The target is a plasmid stabilization protein from an unclassified Algoriphagus.

Target sequence: MKVIWSKKAISDYHSIIDYLIMNWSESSAEKFIDQVLVKIHLIKTHPEAFEKTNFKKVSKMVITKQITLFFRVSKSRVYLFRFWNNYQNPEKLSL

Starting nanobody, numbered sequentially along the chain: QVQLVESGGGLVQAGDSLRLSCAASGLTFSNLIMGWFRQAPGREREFVASIDGNGGTLYGTDSVKGRFAISRDNAKNTMYLQMNSLKPEDTAVYYCAADDIDDEGESFKYWGQGTQVTVSS

A model of the two together, with the target as the first chain:
Amino acid sequence: MKVIWSKKAISDYHSIIDYLIMNWSESSAEKFIDQVLVKIHLIKTHPEAFEKTNFKKVSKMVITKQITLFFRVSKSRVYLFRFWNNYQNPEKLSL
Amino acid sequence: QVQLVESGGGLVQAGDSLRLSCAASGLTFSNLIMGWFRQAPGREREFVASIDGNGGTLYGTDSVKGRFAISRDNAKNTMYLQMNSLKPEDTAVYYCAADDIDDEGESFKYWGQGTQVTVSS
Repeated sequence: MKVIWSKKAISDYHSIIDYLIMNWSESSAEKFIDQVLVKIHLIKTHPEAFEKTNFKKVSKMVITKQITLFFRVSKSRVYLFRFWNNYQNPEKLSL
Repeated sequence: QVQLVESGGGLVQAGDSLRLSCAASGLTFSNLIMGWFRQAPGREREFVASIDGNGGTLYGTDSVKGRFAISRDNAKNTMYLQMNSLKPEDTAVYYCAADDIDDEGESFKYWGQGTQVTVSS
């Protein structure tokens, strides 16, 4: 199953990595990277197991306590839309 | 003027290696996300890899992870894509792209003109 990264998802991912390196440690960033890989693998093997949202067939999955991944599975592809900080104003979320 | 210029493409055999370069000018290089995209004829443009100013890397598909390695040299304002174990399905025009990490647009803001990579079987 092919994984498709949106520009916003790419930017979110790097922003989180930069934040973790700058404010915590490289080890914290490596842990986040590993969790993202594991969670994407779960989506690829169990594509219908995840909570739906009110957005156009967009699903969500918690990556860490602070970070939620918004995605869609369609035609054997996983579309990644956002890595969202859960403590942000939810009205700023755009998919 | 912002300018991204790709080089290093060409015709190779399956199993060969190539190294692509993307030279950037007119930007503050260290504050950018930079990446590689590719487009084969009749296909949608595909995300290949990206790297941020702190060296954090992201690979777009399992098929390129482990074969391709992205890197950047901030002193030379240049990003690289090392492509190993090339396959015919890697045949595409490869594009360098760049954007500010905080830009809210739906696509990367700056693009190169592309470099052709052709892998024969």

All structures and binding outcomes here are computed predictions, not assay measurements.

## Mutant 1: position 33

Changing I to T at nanobody position 33, in CDR1, makes predicted binding much weaker. I33 packs against S11 and H14 on a target helix, whereas the mutant cannot be placed with confidence. Threonine is smaller and more polar, so it probably loses that hydrophobic fit.

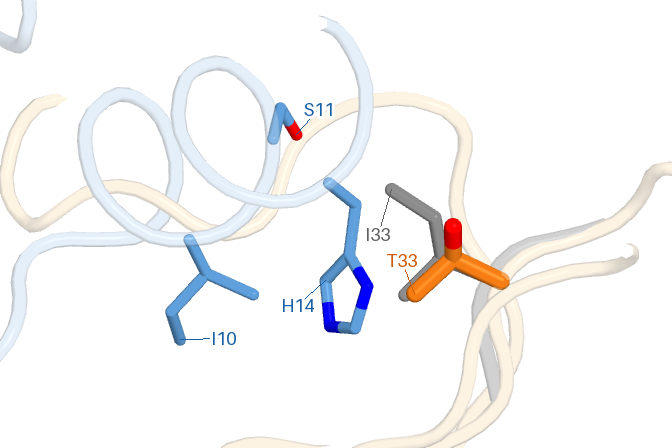
I to T at position 33 near target I10, S11 and H14, overlaid on the earlier pose, with the old side chain gray, the new one orange and target residues blue. Only one of the repeated predictions is pictured each time, with dashes for its possible hydrogen bonds; a bond that most other predictions lack is treated as absent in the text.

## Mutant 2: position 33

With I to H at position 33, computed binding drops sharply. No reliable complex emerges, which suggests that a flat, polar ring is a poor substitute for isoleucine against target S11 and H14.

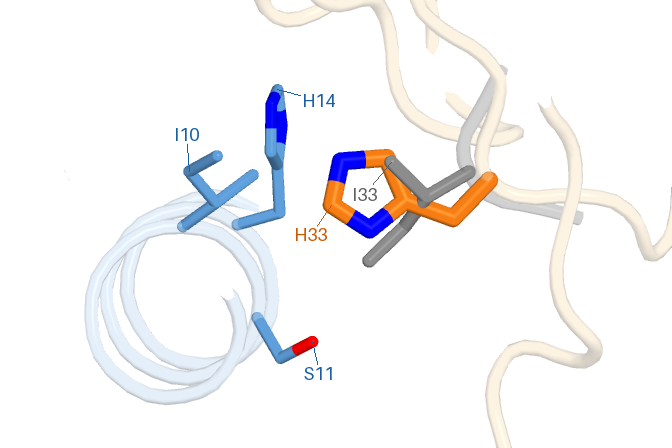
I to H at position 33, overlaid on the earlier pose beside target S11 and H14.

## Mutant 3: position 101

The mutation I to H at position 101, in CDR3, is predicted to bind better. I101 packs against target H14 and S15, while H101 only grazes S11 and S15. Histidine may suit these polar neighbors, but the contacts do not explain the gain. This mutant becomes the current lead.

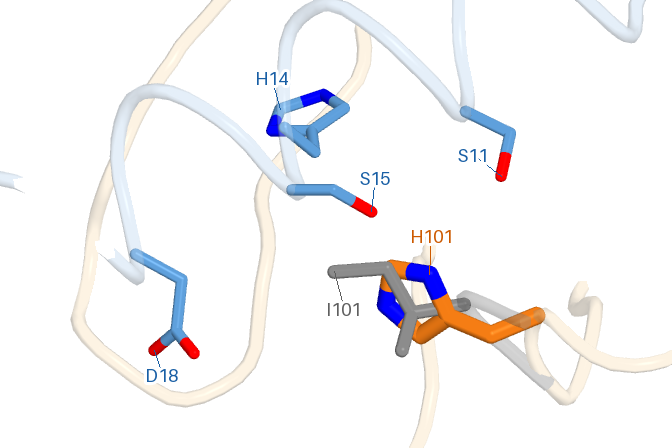
I to H at position 101, with target S11, H14 and S15.

## Mutant 4: positions 54 and 58

Combining N to R at position 54 with L to Q at position 58, both in CDR2, comes out far behind in the prediction. In the lead, N54 hydrogen-bonds to target D18, and L58 rests against target W5, I10 and Y13. Arginine could in principle pair with D18, but glutamine brings a polar group to a hydrophobic patch. The mutant's pose is uncertain, and either change could be responsible.

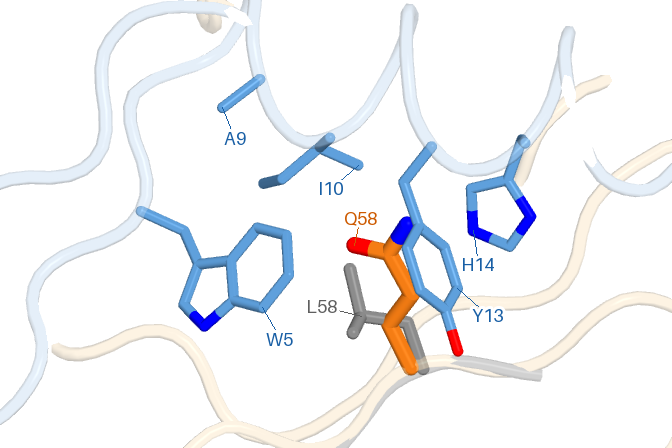
L to Q at position 58, overlaid on the earlier pose near target W5, I10 and Y13.

## Mutant 5: position 58

On its own, L to F at position 58 is expected to hurt badly. Leucine's packing on target W5, I10 and Y13 gives way to an unresolved placement. Phenylalanine is also hydrophobic, so size and shape appear to matter here too.

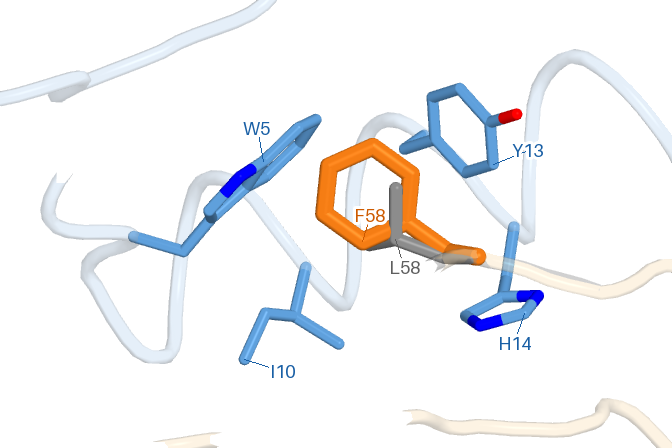
L to F at position 58, overlaid on the earlier pose among target W5, I10 and Y13.

## Mutant 6: position 107

Predicted binding is far weaker after S to D at position 107, in CDR3. S107 only brushes target K7, and the mutant has no dependable pose. An acid near lysine looks attractive, and the contacts do not explain the loss. One possibility is repulsion within an already acidic loop.

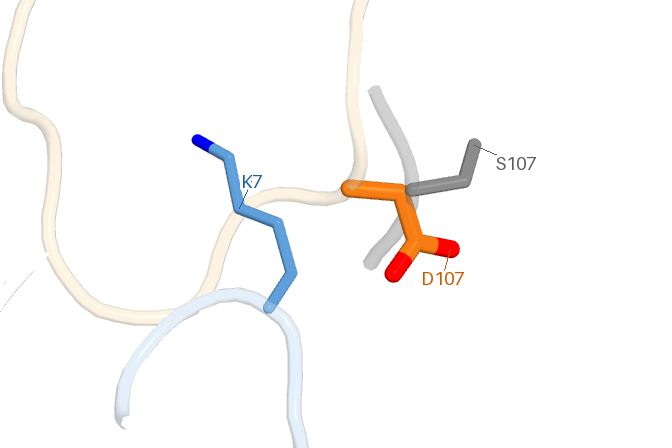
S to D at position 107, overlaid on the earlier pose next to target K7.

## Mutant 7: positions 54 and 58

A mutant with N to D at position 54 and L to I at position 58 is predicted to bind much worse. Its position on the target is unclear. Aspartate would put a negative charge where N54 hydrogen-bonds to target D18, and isoleucine's earlier branch may fit W5, I10 and Y13 less well. The two effects cannot be separated.

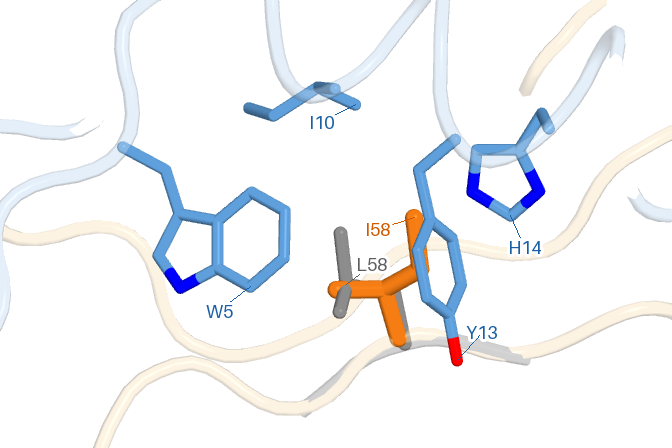
L to I at position 58, overlaid on the earlier pose with target W5, I10 and Y13.

## Mutant 8: position 54

Computed binding falls steeply with N to Y at position 54. The hydrogen bond to target D18 disappears and the nanobody adopts a different pose, with Y54 packing on target K31, D34 and Q35 and hydrogen-bonding to D34. The large ring may not fit the original site, and new contacts elsewhere do not compensate.

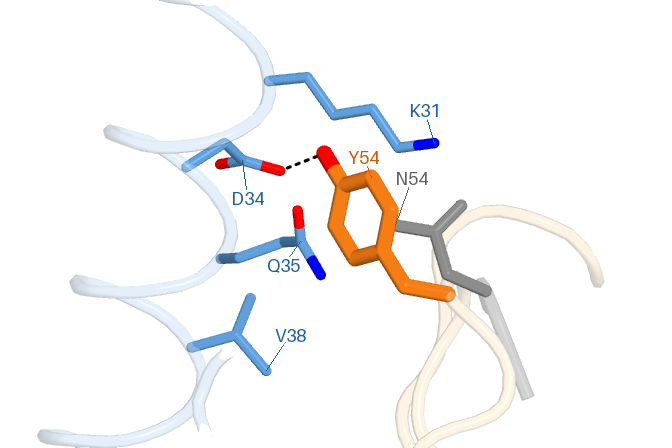
N to Y at position 54, with the old binder overlaid on the new pose near target K31, D34 and Q35.

## Mutant 9: position 103

Changing D to N at position 103, in CDR3, comes out ahead in the prediction. Both residues make a backbone hydrogen bond to target K7, so the contacts show no clear cause. The starting design's salt bridge from D103 to K7 is already absent in the lead, and removing the charge may ease repulsion within the loop. The current lead now carries H101 and N103.

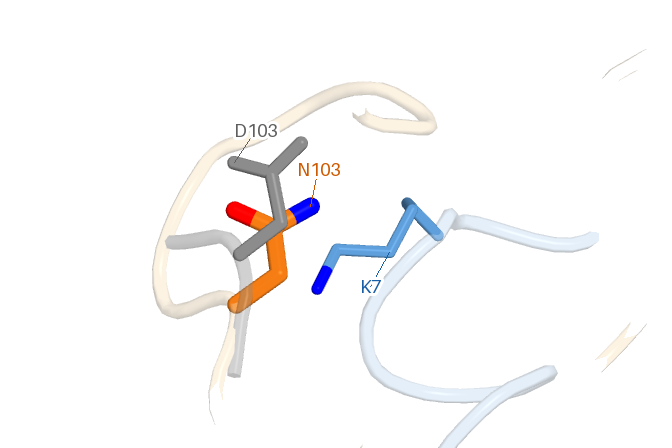
D to N at position 103, beside target K7.

## Mutant 10: position 33

The mutation I to E at position 33 is expected to hurt greatly. The model finds no convincing arrangement to replace isoleucine's packing on target S11 and H14. Burying a charge there is probably costly, in keeping with the other polar substitutions.

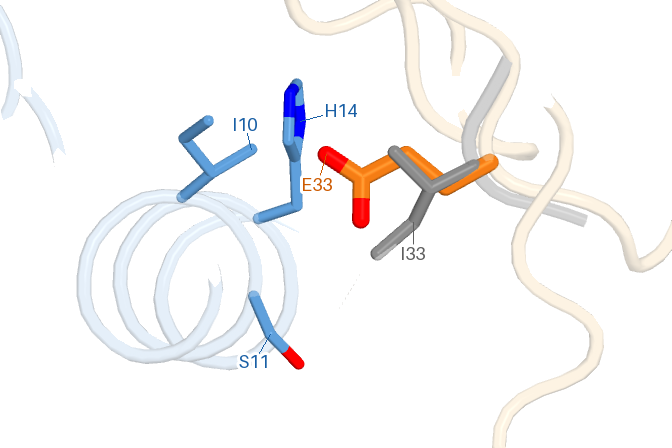
I to E at position 33, overlaid on the earlier pose facing target S11 and H14.

## Mutant 11: positions 56 and 101

Computed binding goes up with G to P at position 56, in CDR2, together with H to I at position 101. G56 makes only glancing contact with target H14, whereas P56 packs on target I17. H101, which by now hydrogen-bonds to target S15, gives way to an isoleucine that packs on S11 and makes a backbone hydrogen bond to it. Elsewhere, nanobody N54 gains packing on target D18, and nanobody D100 gains a backbone hydrogen bond to target K7.

Proline offers a nonpolar surface and may stiffen the loop, but neither mutation can take sole credit. Both enter the current lead, which has P56, N103 and the original I101.

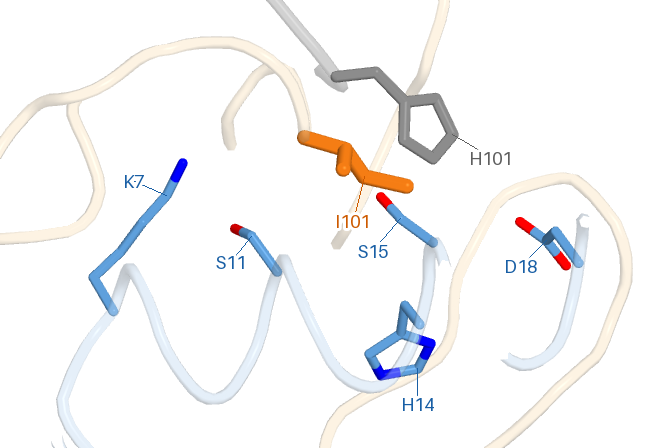
H to I at position 101, with target K7, S11, H14 and S15.

## Mutant 12: positions 58 and 105

Pairing L to D at position 58 with G to Y at position 105, in CDR3, leaves predicted binding far weaker. No trustworthy pose results. Aspartate would bring charge to the hydrophobic patch of target W5, I10 and Y13. G105 lies at the fringe of target K7 and K8, where tyrosine might crowd or reshape the loop. Either could account for the loss.

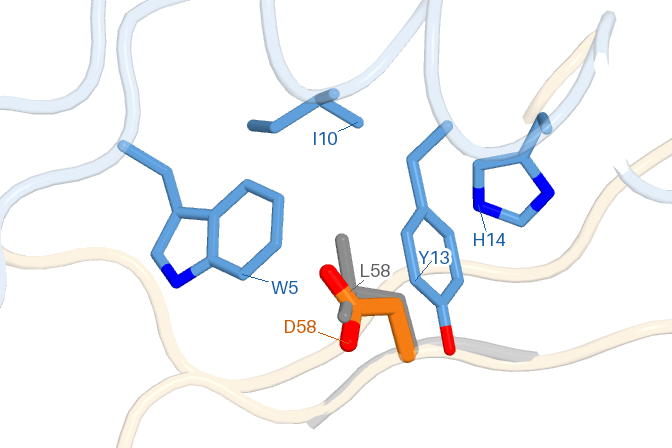
L to D at position 58, overlaid on the earlier pose against target W5, I10 and Y13.

## Mutant 13: position 101

With I to V at position 101, the nanobody is predicted to bind worse. Valine keeps both the packing and the backbone hydrogen bond at target S11. Being one carbon smaller, it may cover less surface, though the contacts alone do not show why it trails.

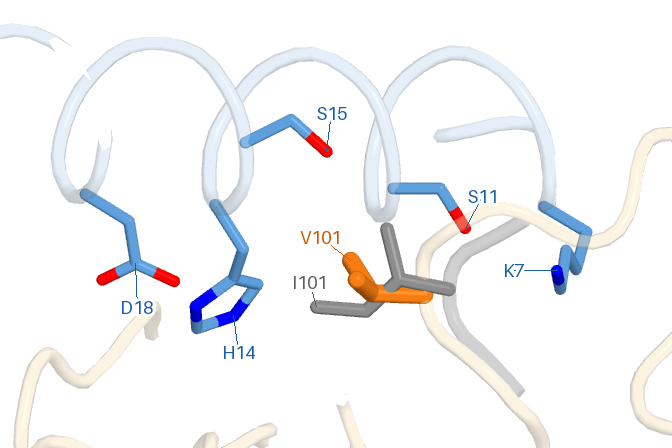
I to V at position 101, near target S11, H14 and S15.

## Mutant 14: positions 33 and 101

Introducing I to W at both positions 33 and 101 comes out far behind in the prediction. In the lead, I33 packs on target H14 and I101 on target S11, but the mutant does not dock reliably. The bulky rings may overcrowd this stretch of helix, although their individual effects are unknown.

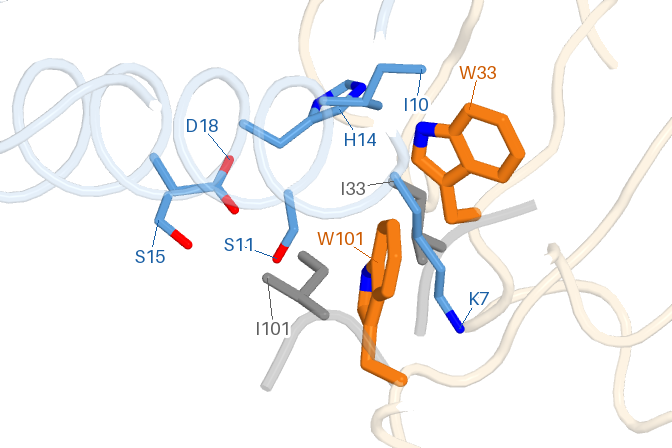
I to W at positions 33 and 101, with target S11, H14 and S15.

## Mutant 15: position 99

After D to L at position 99, in CDR3, computed binding goes down a long way. D99 packs against target K7 and forms a salt bridge with it, while the mutant's binding mode is uncertain. Leucine cannot pair with the lysine's charge, suggesting that this salt bridge is an anchor.

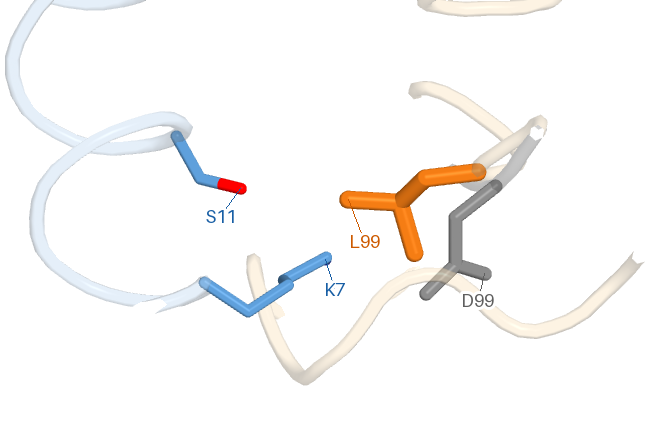
D to L at position 99, overlaid on the earlier pose near target K7 and S11.

## Mutant 16: positions 33 and 108

Together, I to S at position 33 and F to Q at position 108, in CDR3, are expected to hurt severely. I33 packs on target H14, and F108 on target K7 and I10. Both become polar, and no well-supported complex remains. Lost hydrophobic packing is a likely cause, but the share due to position 108 is unknown.

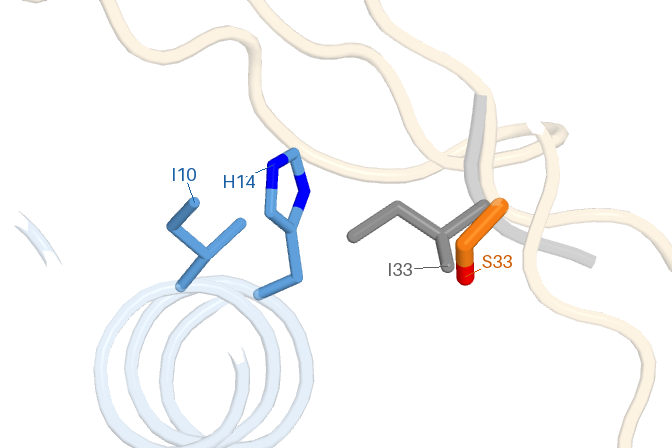
I to S at position 33, overlaid on the earlier pose by target I10 and H14.

## Mutant 17: positions 33 and 99

The combination of I to T at position 33 and D to N at position 99 is predicted to bind far worse. It cannot be positioned with confidence. Threonine would reduce packing on target H14, and asparagine cannot form the salt bridge to target K7. Since T33 alone already causes a large predicted loss, this says little about N99.

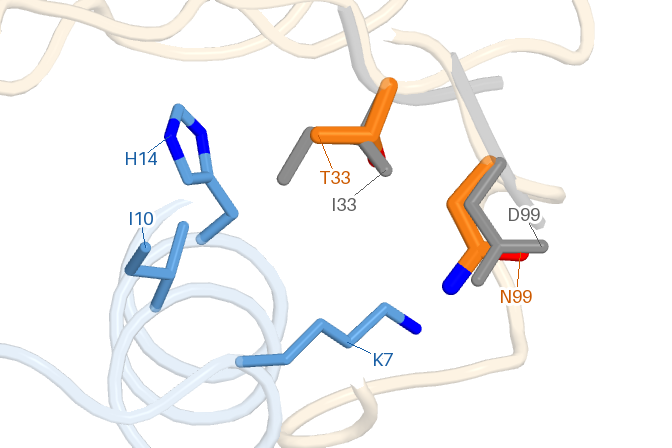
I to T at position 33 and D to N at position 99, overlaid on the earlier pose with target K7, I10 and H14.

## The final design

The best design overall is mutant 11, which differs from the start by G to P at position 56 and D to N at position 103. It is predicted to bind far better than the starting nanobody, with a confidently modelled interface.

Final sequence: QVQLVESGGGLVQAGDSLRLSCAASGLTFSNLIMGWFRQAPGREREFVASIDGNGPTLYGTDSVKGRFAISRDNAKNTMYLQMNSLKPEDTAVYYCAADDIDNEGESFKYWGQGTQVTVSS

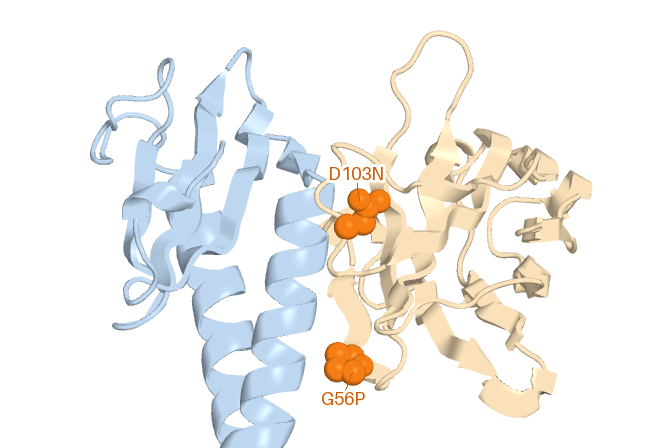
The final complex, with the target pale blue, the nanobody pale orange and side chains that differ from the start as orange spheres.

## What this target wants

The predictions favor closely fitted hydrophobic side chains on the nanobody: I33 against target H14, and L58 against target W5, I10 and Y13. Nanobody F47 also packs on W5 and I10, and F108 on K7 and I10, though neither is tested alone. P56 against target I17 is favored in combination with I101 against target S11. At position 101, isoleucine beats valine, while histidine is preferred in the starting context.

Among polar contacts, the predictions favor acidic D99 for target K7, a small neutral amide at position 54 for target D18, and neutral N103. Nanobody S50 and D52 hydrogen-bond to target H14. Untested salt bridges join nanobody E44, E46, D62 and E104 to target R77, K2, K44 and R82, respectively.

The predictions argue against polar or charged residues at position 33, aromatic bulk at 54 or 58, leucine in place of the acid at 99, and an added acid at 107.